Client: My target is the bacterial cell shape determination protein CcmA: MFKKQEADNFKEAETIIGPSVKVEGDFVGQGNIIVDGVIKGSVTTNGNLRVGEQAKITAAVTAANALISGEIHGNVTIKGDLELTENAKIFGDVETKSICVARGAILNGKCAMTNDEIKNNKKQPLEKTEPEIRL

The starting antibody Fv is: VH: EVQLVESGGGLVQPGGSLKLSCAASGFDLSKFWMNWVRQAPGKGLEWVARILRKASSYDTYYADSVKDRFTISRDDSKNTAYLQMNNLKTEDTAVYYCARLPIISGLAIDYWGQGTLVTVSS VL: QTVVTQEPSLTVSPGGTVTLTCGSSTGAVDPYNFPNWVQQKPGQAPRGLIGSYSNRLSGTPARFSGSLLGGKAALTLSGVQPEDEAEYYCLLLSRSSAVFGGGTKLTVL

Predicted starting complex, target first:
Amino acid sequence: MFKKQEADNFKEAETIIGPSVKVEGDFVGQGNIIVDGVIKGSVTTNGNLRVGEQAKITAAVTAANALISGEIHGNVTIKGDLELTENAKIFGDVETKSICVARGAILNGKCAMTNDEIKNNKKQPLEKTEPEIRL
Amino acid sequence: EVQLVESGGGLVQPGGSLKLSCAASGFDLSKFWMNWVRQAPGKGLEWVARILRKASSYDTYYADSVKDRFTISRDDSKNTAYLQMNNLKTEDTAVYYCARLPIISGLAIDYWGQGTLVTVSS
Amino acid sequence: QTVVTQEPSLTVSPGGTVTLTCGSSTGAVDPYNFPNWVQQKPGQAPRGLIGSYSNRLSGTPARFSGSLLGGKAALTLSGVQPEDEAEYYCLLLSRSSAVFGGGTKLTVL
């Protein structure tokens, strides 16, 4: 068992969107984010994201690590580890370093597993102009 | 190809006004927050203003040095952002850049225009 | 008023390694300041290098790496090339603001 999904990453959430809350906007986290309600727009944090079973996010999502139990309509970009629990639904493309998908989860879109070195290498074939070869 | 082209700079006297434009091509401006950043001759970069996208009600923010004198706006149907500058002062002399802020990859300013020079001088 | 502090100048030999730092007057720089690094060569527009403290932006050579170190954002250049001679700005971002550092002039000798 190489990771724990327990409380340490989420007990200190700076932002909690409760189950009865519905909001629209571009949300920029000052820490870890817990979403149990409805969000439209975008969610961006360099912290960890937990999406509860009743949550619905119609948004692009960016986080360091994420535990998804609810529904996301939008693209998901995770720097590190993404875990989908058995009730998770993602309708959109996923980019992450690693993914764990529980039996019963739905992922309808592309899933790419990349790191910083792989990202940089994939840009070269499309560009014909050299950036700068200056002294 | 992502491109930002500023225009509308020039020579103006103190107390005058200018309106800068930032024409975007190669991408849909409506998906991004947009910024103006300036650089006085021989000096560093200074953030001037930001406008958010429709999902955030087009909220605007300004540096204290320009608040109440400058107004940032956008017309997503023209793929263009603007900076209205009023009551210009000599310390507003700078090259003005527009810059794109994608929020999906974490906050990052990824593309810059080539700039337009504003000179405020008697 | 947040002040972002960078070394005014640094010098490095070709092939060497140098680390630029970015501090904040309001406390330790952390991931939620979304530090950016921007390169500007003489007579040119700025160019984004690093976003979100460690993400290389499109076209950024692999010799550039971003990190958080000792309560500061850090830009490390490994295997420095002559064309890396430029001014490097740190930028801290929030929803409602952006604050540039004073810039570091990197000289490659």

How does it sit on the target?

Consultant: Its placement is uncertain. All structures and binding effects here are computed predictions, not measurements. Numbering runs sequentially along each chain, and antibody residues are marked heavy or light.

Client: What does heavy I103V, in CDR-H3, do in the first round?

Consultant: The isoleucine has no dependable contacts to describe. Predicted binding is weaker with valine. This variant cannot be placed either, so the cause is unclear. The start remains the template, meaning the best design so far.

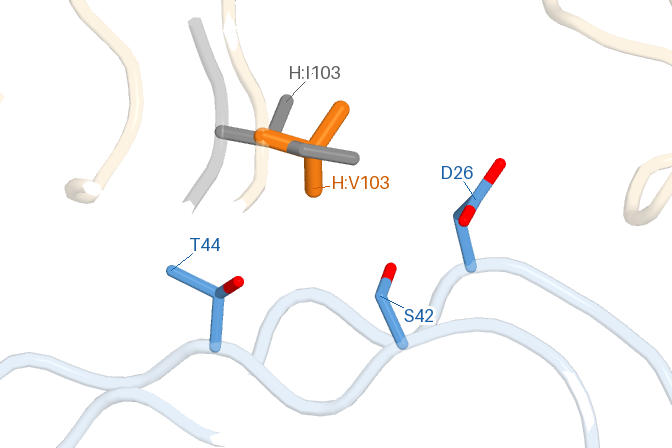
Heavy I103V near target D26, S42 and T44, with the old side chain gray, the new one orange and target residues blue. These views use one predicted model apiece and draw its polar contacts as dashes; the discussion ignores those that don't recur across predictions.

Client: And heavy I104E, next door?

Consultant: This isoleucine's contacts are equally uncertain. Predicted binding improves, and the variant becomes the template. The antibody now settles into a defined position, with the glutamate against target A60 and a backbone hydrogen bond to target T62. A polar side chain may suit this spot better, although no salt bridge appears.

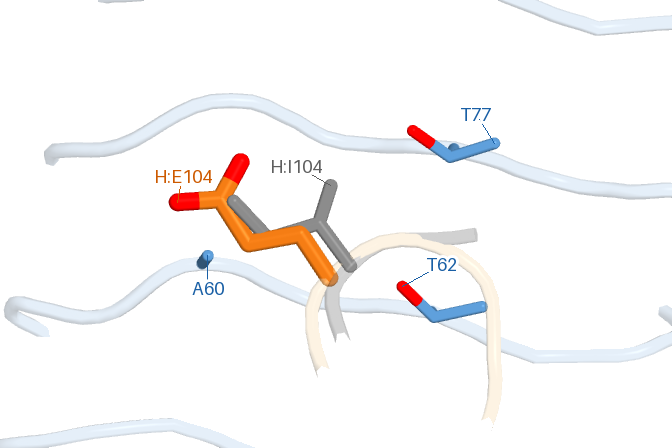
Heavy I104E with target A60, T62 and T77.

Client: What about heavy E104I together with light R95I?

Consultant: The glutamate meets target A60 and T62, while light R95, in CDR-L3, hydrogen-bonds to the backbone of target D26. The modelled interaction gets far weaker, with no reliable placement. Both substitutions trade charge for hydrocarbon, and their effects cannot be separated.

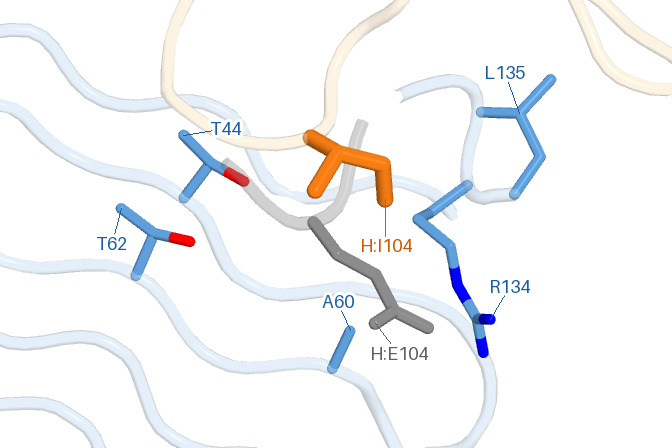
Heavy E104I with target T44, A60 and T62.

Client: How does light P31D fare?

Consultant: This CDR-L1 proline rests against target N46 and shares a backbone hydrogen bond with it. Predicted binding is greatly reduced, and the pose becomes uncertain. Proline's rigid ring may hold the loop in a shape that aspartate cannot maintain.

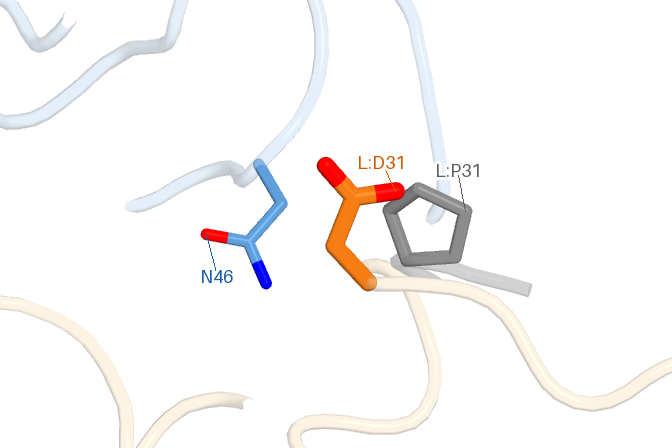
Light P31D beside target N46.

Client: And heavy G106S, in CDR-H3?

Consultant: The glycine only grazes target T44 and T62. Predicted binding is essentially unchanged. The antibody shifts and serine just brushes target T44, apparently adding nothing useful. The template keeps glycine.

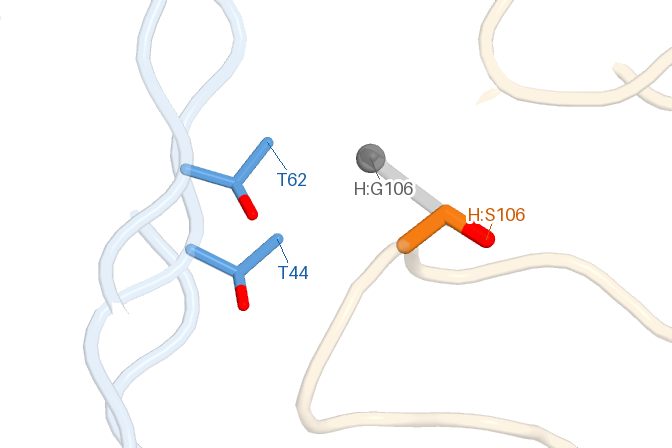
Heavy G106S with target T44 and T62.

Client: What happens with light Y32T?

Consultant: This CDR-L1 tyrosine lies across target Q30, G31, N46 and G47. Predicted binding is much weaker, and no clear arrangement emerges. Glycines leave backbone exposed for a flat ring to cover, and threonine is probably too small to span both target loops.

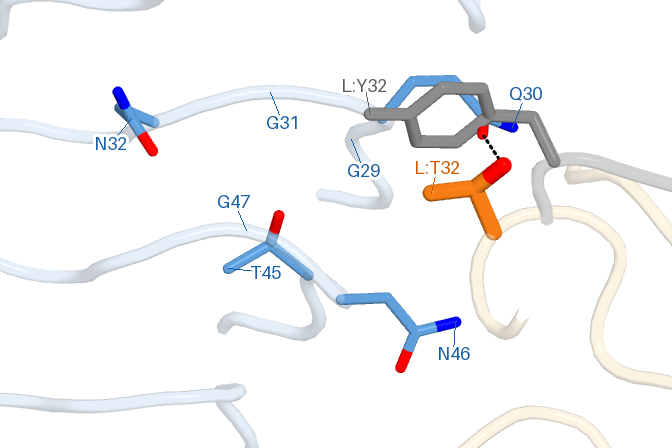
Light Y32T with target Q30, G31, N46 and G47.

Client: How about heavy R53K, in CDR-H2?

Consultant: The arginine presses against target D26 and forms a salt bridge with it. With lysine, the modelled interaction gets far weaker and the placement is unresolved. Charge alone seems insufficient; arginine's flat tip, with its several hydrogen-bond donors, probably matters.

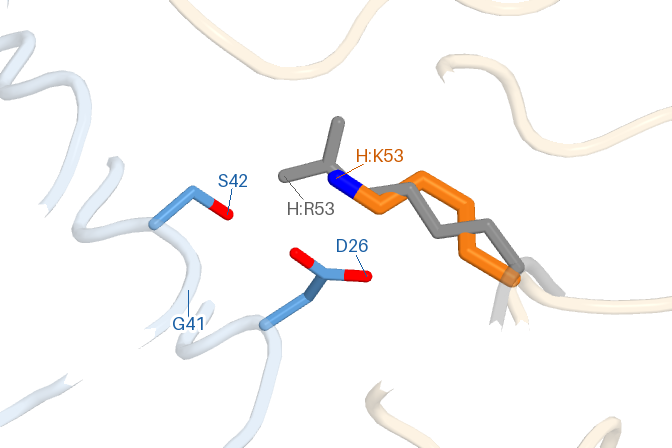
Heavy R53K, laid onto the template's pose, with target D26, G41 and S42.

Client: And light Y32G?

Consultant: The ring covers target Q30, G31, N46 and G47. Predicted binding is again sharply reduced, leaving no trustworthy pose. Glycine removes the side chain altogether and may also loosen the loop.

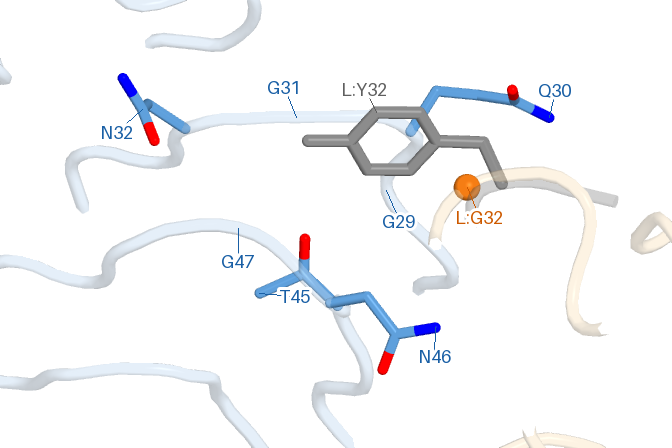
Light Y32G with target Q30, G31, N46 and G47.

Client: What does heavy E104F do?

Consultant: The glutamate touches target A60 and has its backbone hydrogen bond to target T62. Phenylalanine makes predicted binding much weaker, and its contacts cannot be assigned. Since isoleucine also trails glutamate, this position appears to disfavor hydrophobic bulk.

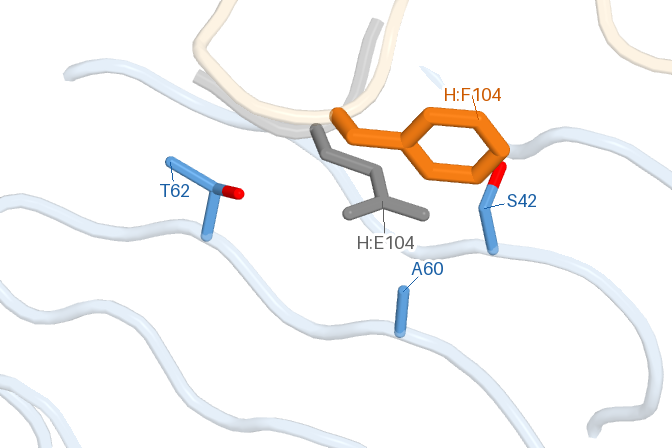
Heavy E104F near target S42, A60 and T62.

Client: What about heavy A55V, in CDR-H2?

Consultant: The alanine scarcely reaches target E24, G25, D26 and G41. Predicted binding is stronger, so valine joins the template. It nestles against target E24, G25 and G41, its extra methyl groups probably filling space over the glycines.

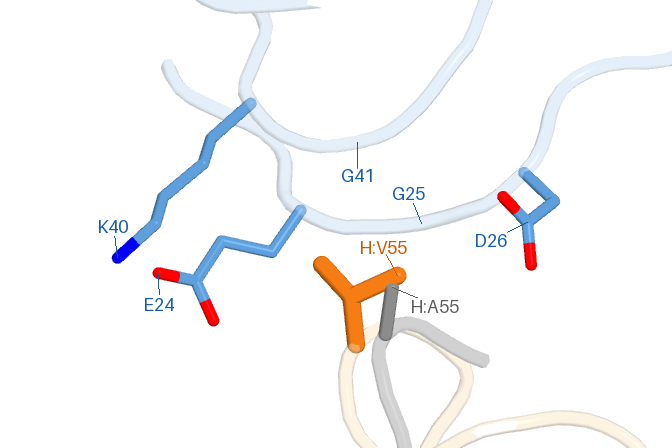
Heavy A55V with target E24, G25, D26 and G41.

Client: And heavy V55T?

Consultant: Valine sits against target E24, G25 and G41. The modelled interaction gets weaker, so valine stays. Threonine keeps target G41 and hydrogen-bonds to target D26, but loses the other packing. The shapes are similar, which suggests the hydroxyl does not repay the lost nonpolar contact.

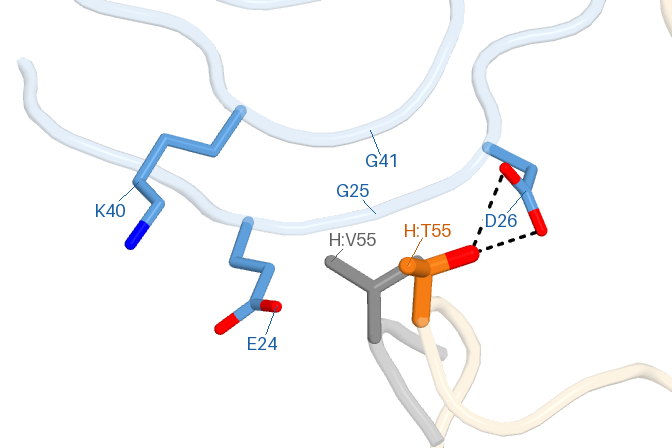
Heavy V55T with target E24, G25, D26 and G41.

Client: How do light Y32Q and light Y53D do together?

Consultant: Light Y32 spans target Q30, G31, N46 and G47, and light Y53, in CDR-L2, leans on target N46. Predicted binding is reduced, and neither is kept. In a shifted pose, glutamine retains only target Q30, while aspartate forms a salt bridge with target K79. Lost aromatic packing may outweigh that bridge, but this round isolates neither substitution.

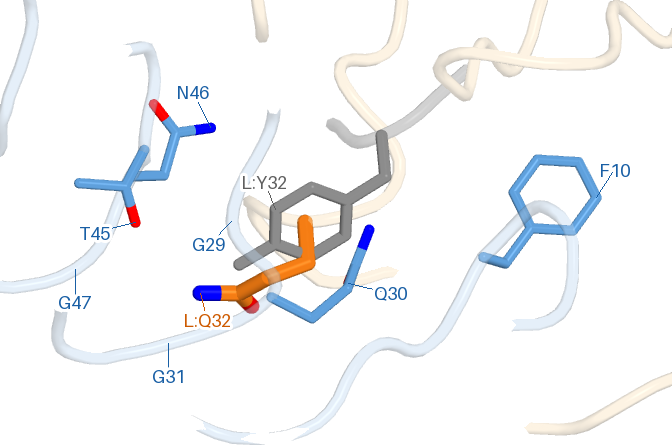
Light Y32Q with target Q30, G31, N46 and G47.

Client: What does heavy I103V do on the current template?

Consultant: Here the isoleucine has a backbone hydrogen bond to target T44. Predicted binding is about the same, and the template stands. Valine preserves that bond and adds contact with target D26, without evident benefit. The difference from the first round suggests that the effect depends on the surrounding sequence.

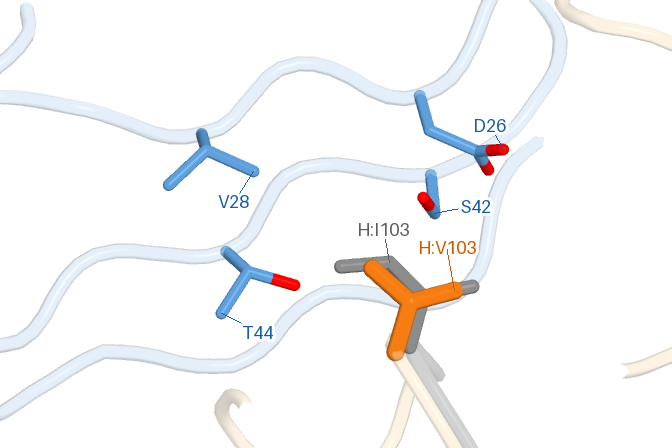
Heavy I103V with target D26, V28, S42 and T44.

Client: And heavy I103L with light S54D?

Consultant: The isoleucine has that bond to target T44, while the CDR-L2 serine only skims target K79. The modelled interaction gets stronger, and both enter the template. Leucine gives up the bond and lies against target S42. Aspartate forms a salt bridge with target K79, though it also nears the like-charged target D116.

Elsewhere, heavy V55 reaches target K40, light F34 meets target T45, and heavy E104 gains a backbone hydrogen bond to target T77. Charge pairing and a closer fit may both contribute, so neither substitution takes sole credit.

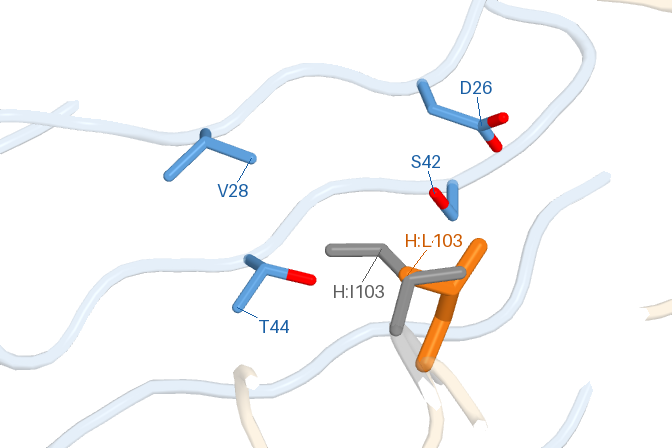
Heavy I103L with target D26, V28, S42 and T44.

Client: How does heavy R53S fare?

Consultant: The arginine now hydrogen-bonds to the backbone of target G41, besides packing and pairing with target D26. Predicted binding is far weaker, with no settled placement. Short, neutral serine presumably cannot replace those interactions.

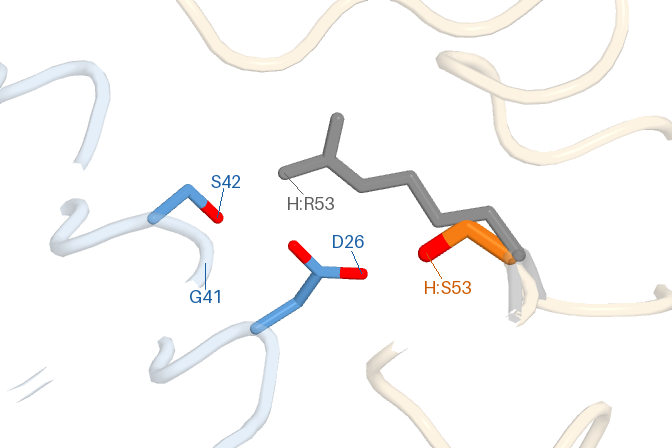
Heavy R53S, laid onto the template's pose, with target D26, G41 and S42.

Client: What about heavy S105G?

Consultant: This CDR-H3 serine makes only glancing contact with target T62. Predicted binding is improved, and glycine is carried forward. It forms a backbone hydrogen bond to target T62, while heavy E104 exchanges its backbone bond to target T77 for a hydrogen bond to target N75. Removing the side chain probably lets the loop approach more closely.

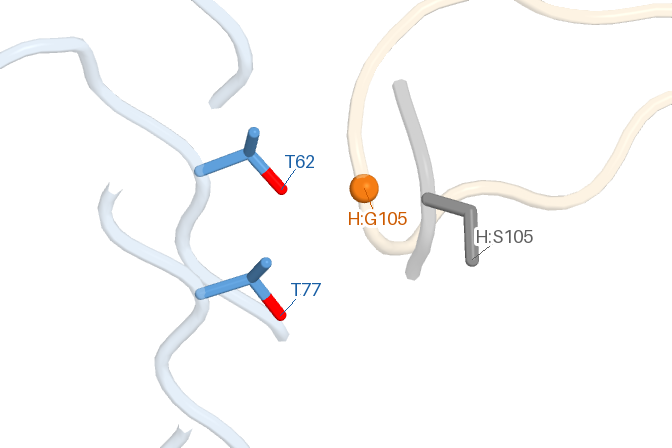
Heavy S105G with target T62 and T77.

Client: Which design ranks best overall?

Consultant: The one carrying heavy A55V, I103L, I104E and S105G, plus light S54D. Its predicted binding is far stronger than the start's, and its interface is confidently modelled.

Its sequence is: VH: EVQLVESGGGLVQPGGSLKLSCAASGFDLSKFWMNWVRQAPGKGLEWVARILRKVSSYDTYYADSVKDRFTISRDDSKNTAYLQMNNLKTEDTAVYYCARLPLEGGLAIDYWGQGTLVTVSS VL: QTVVTQEPSLTVSPGGTVTLTCGSSTGAVDPYNFPNWVQQKPGQAPRGLIGSYDNRLSGTPARFSGSLLGGKAALTLSGVQPEDEAEYYCLLLSRSSAVFGGGTKLTVL

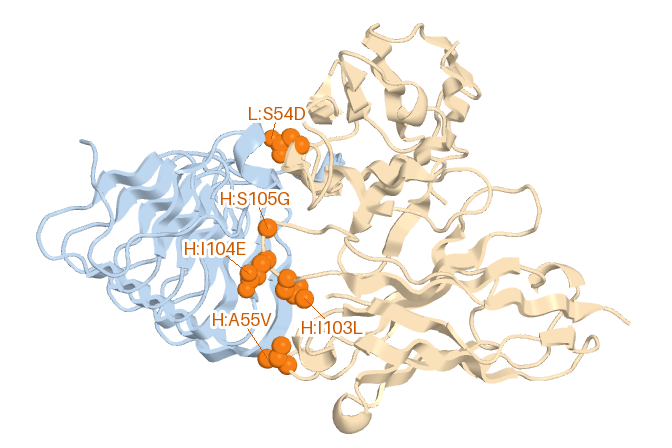
The whole final complex, with the target pale blue, the antibody pale orange and side chains that differ from the start as orange spheres.

Client: So what does this target want from a binder?

Consultant: The predictions favor surrounding target D26 with polar partners: arginine at heavy 53, supported by hydrogen bonds from heavy W33, heavy S56 and light R95. Nearby, they favor a compact hydrophobic valine at heavy 55, over target G25 and G41.

In CDR-H3, they favor glutamate at heavy 104 and glycine at heavy 105, facing target A60, T62 and N75. Light P31 and the aromatic light Y32 suit the target loops around Q30 and N46. Aspartate at light 54, opposite target K79, and leucine at heavy 103 are supported only as a pair.

They disfavor lysine or serine at heavy 53, threonine at heavy 55, bulky hydrophobic residues at heavy 104, aspartate at light 31 and small residues at light 32. A new hydrogen bond or salt bridge need not improve predicted binding when close packing is lost along with it.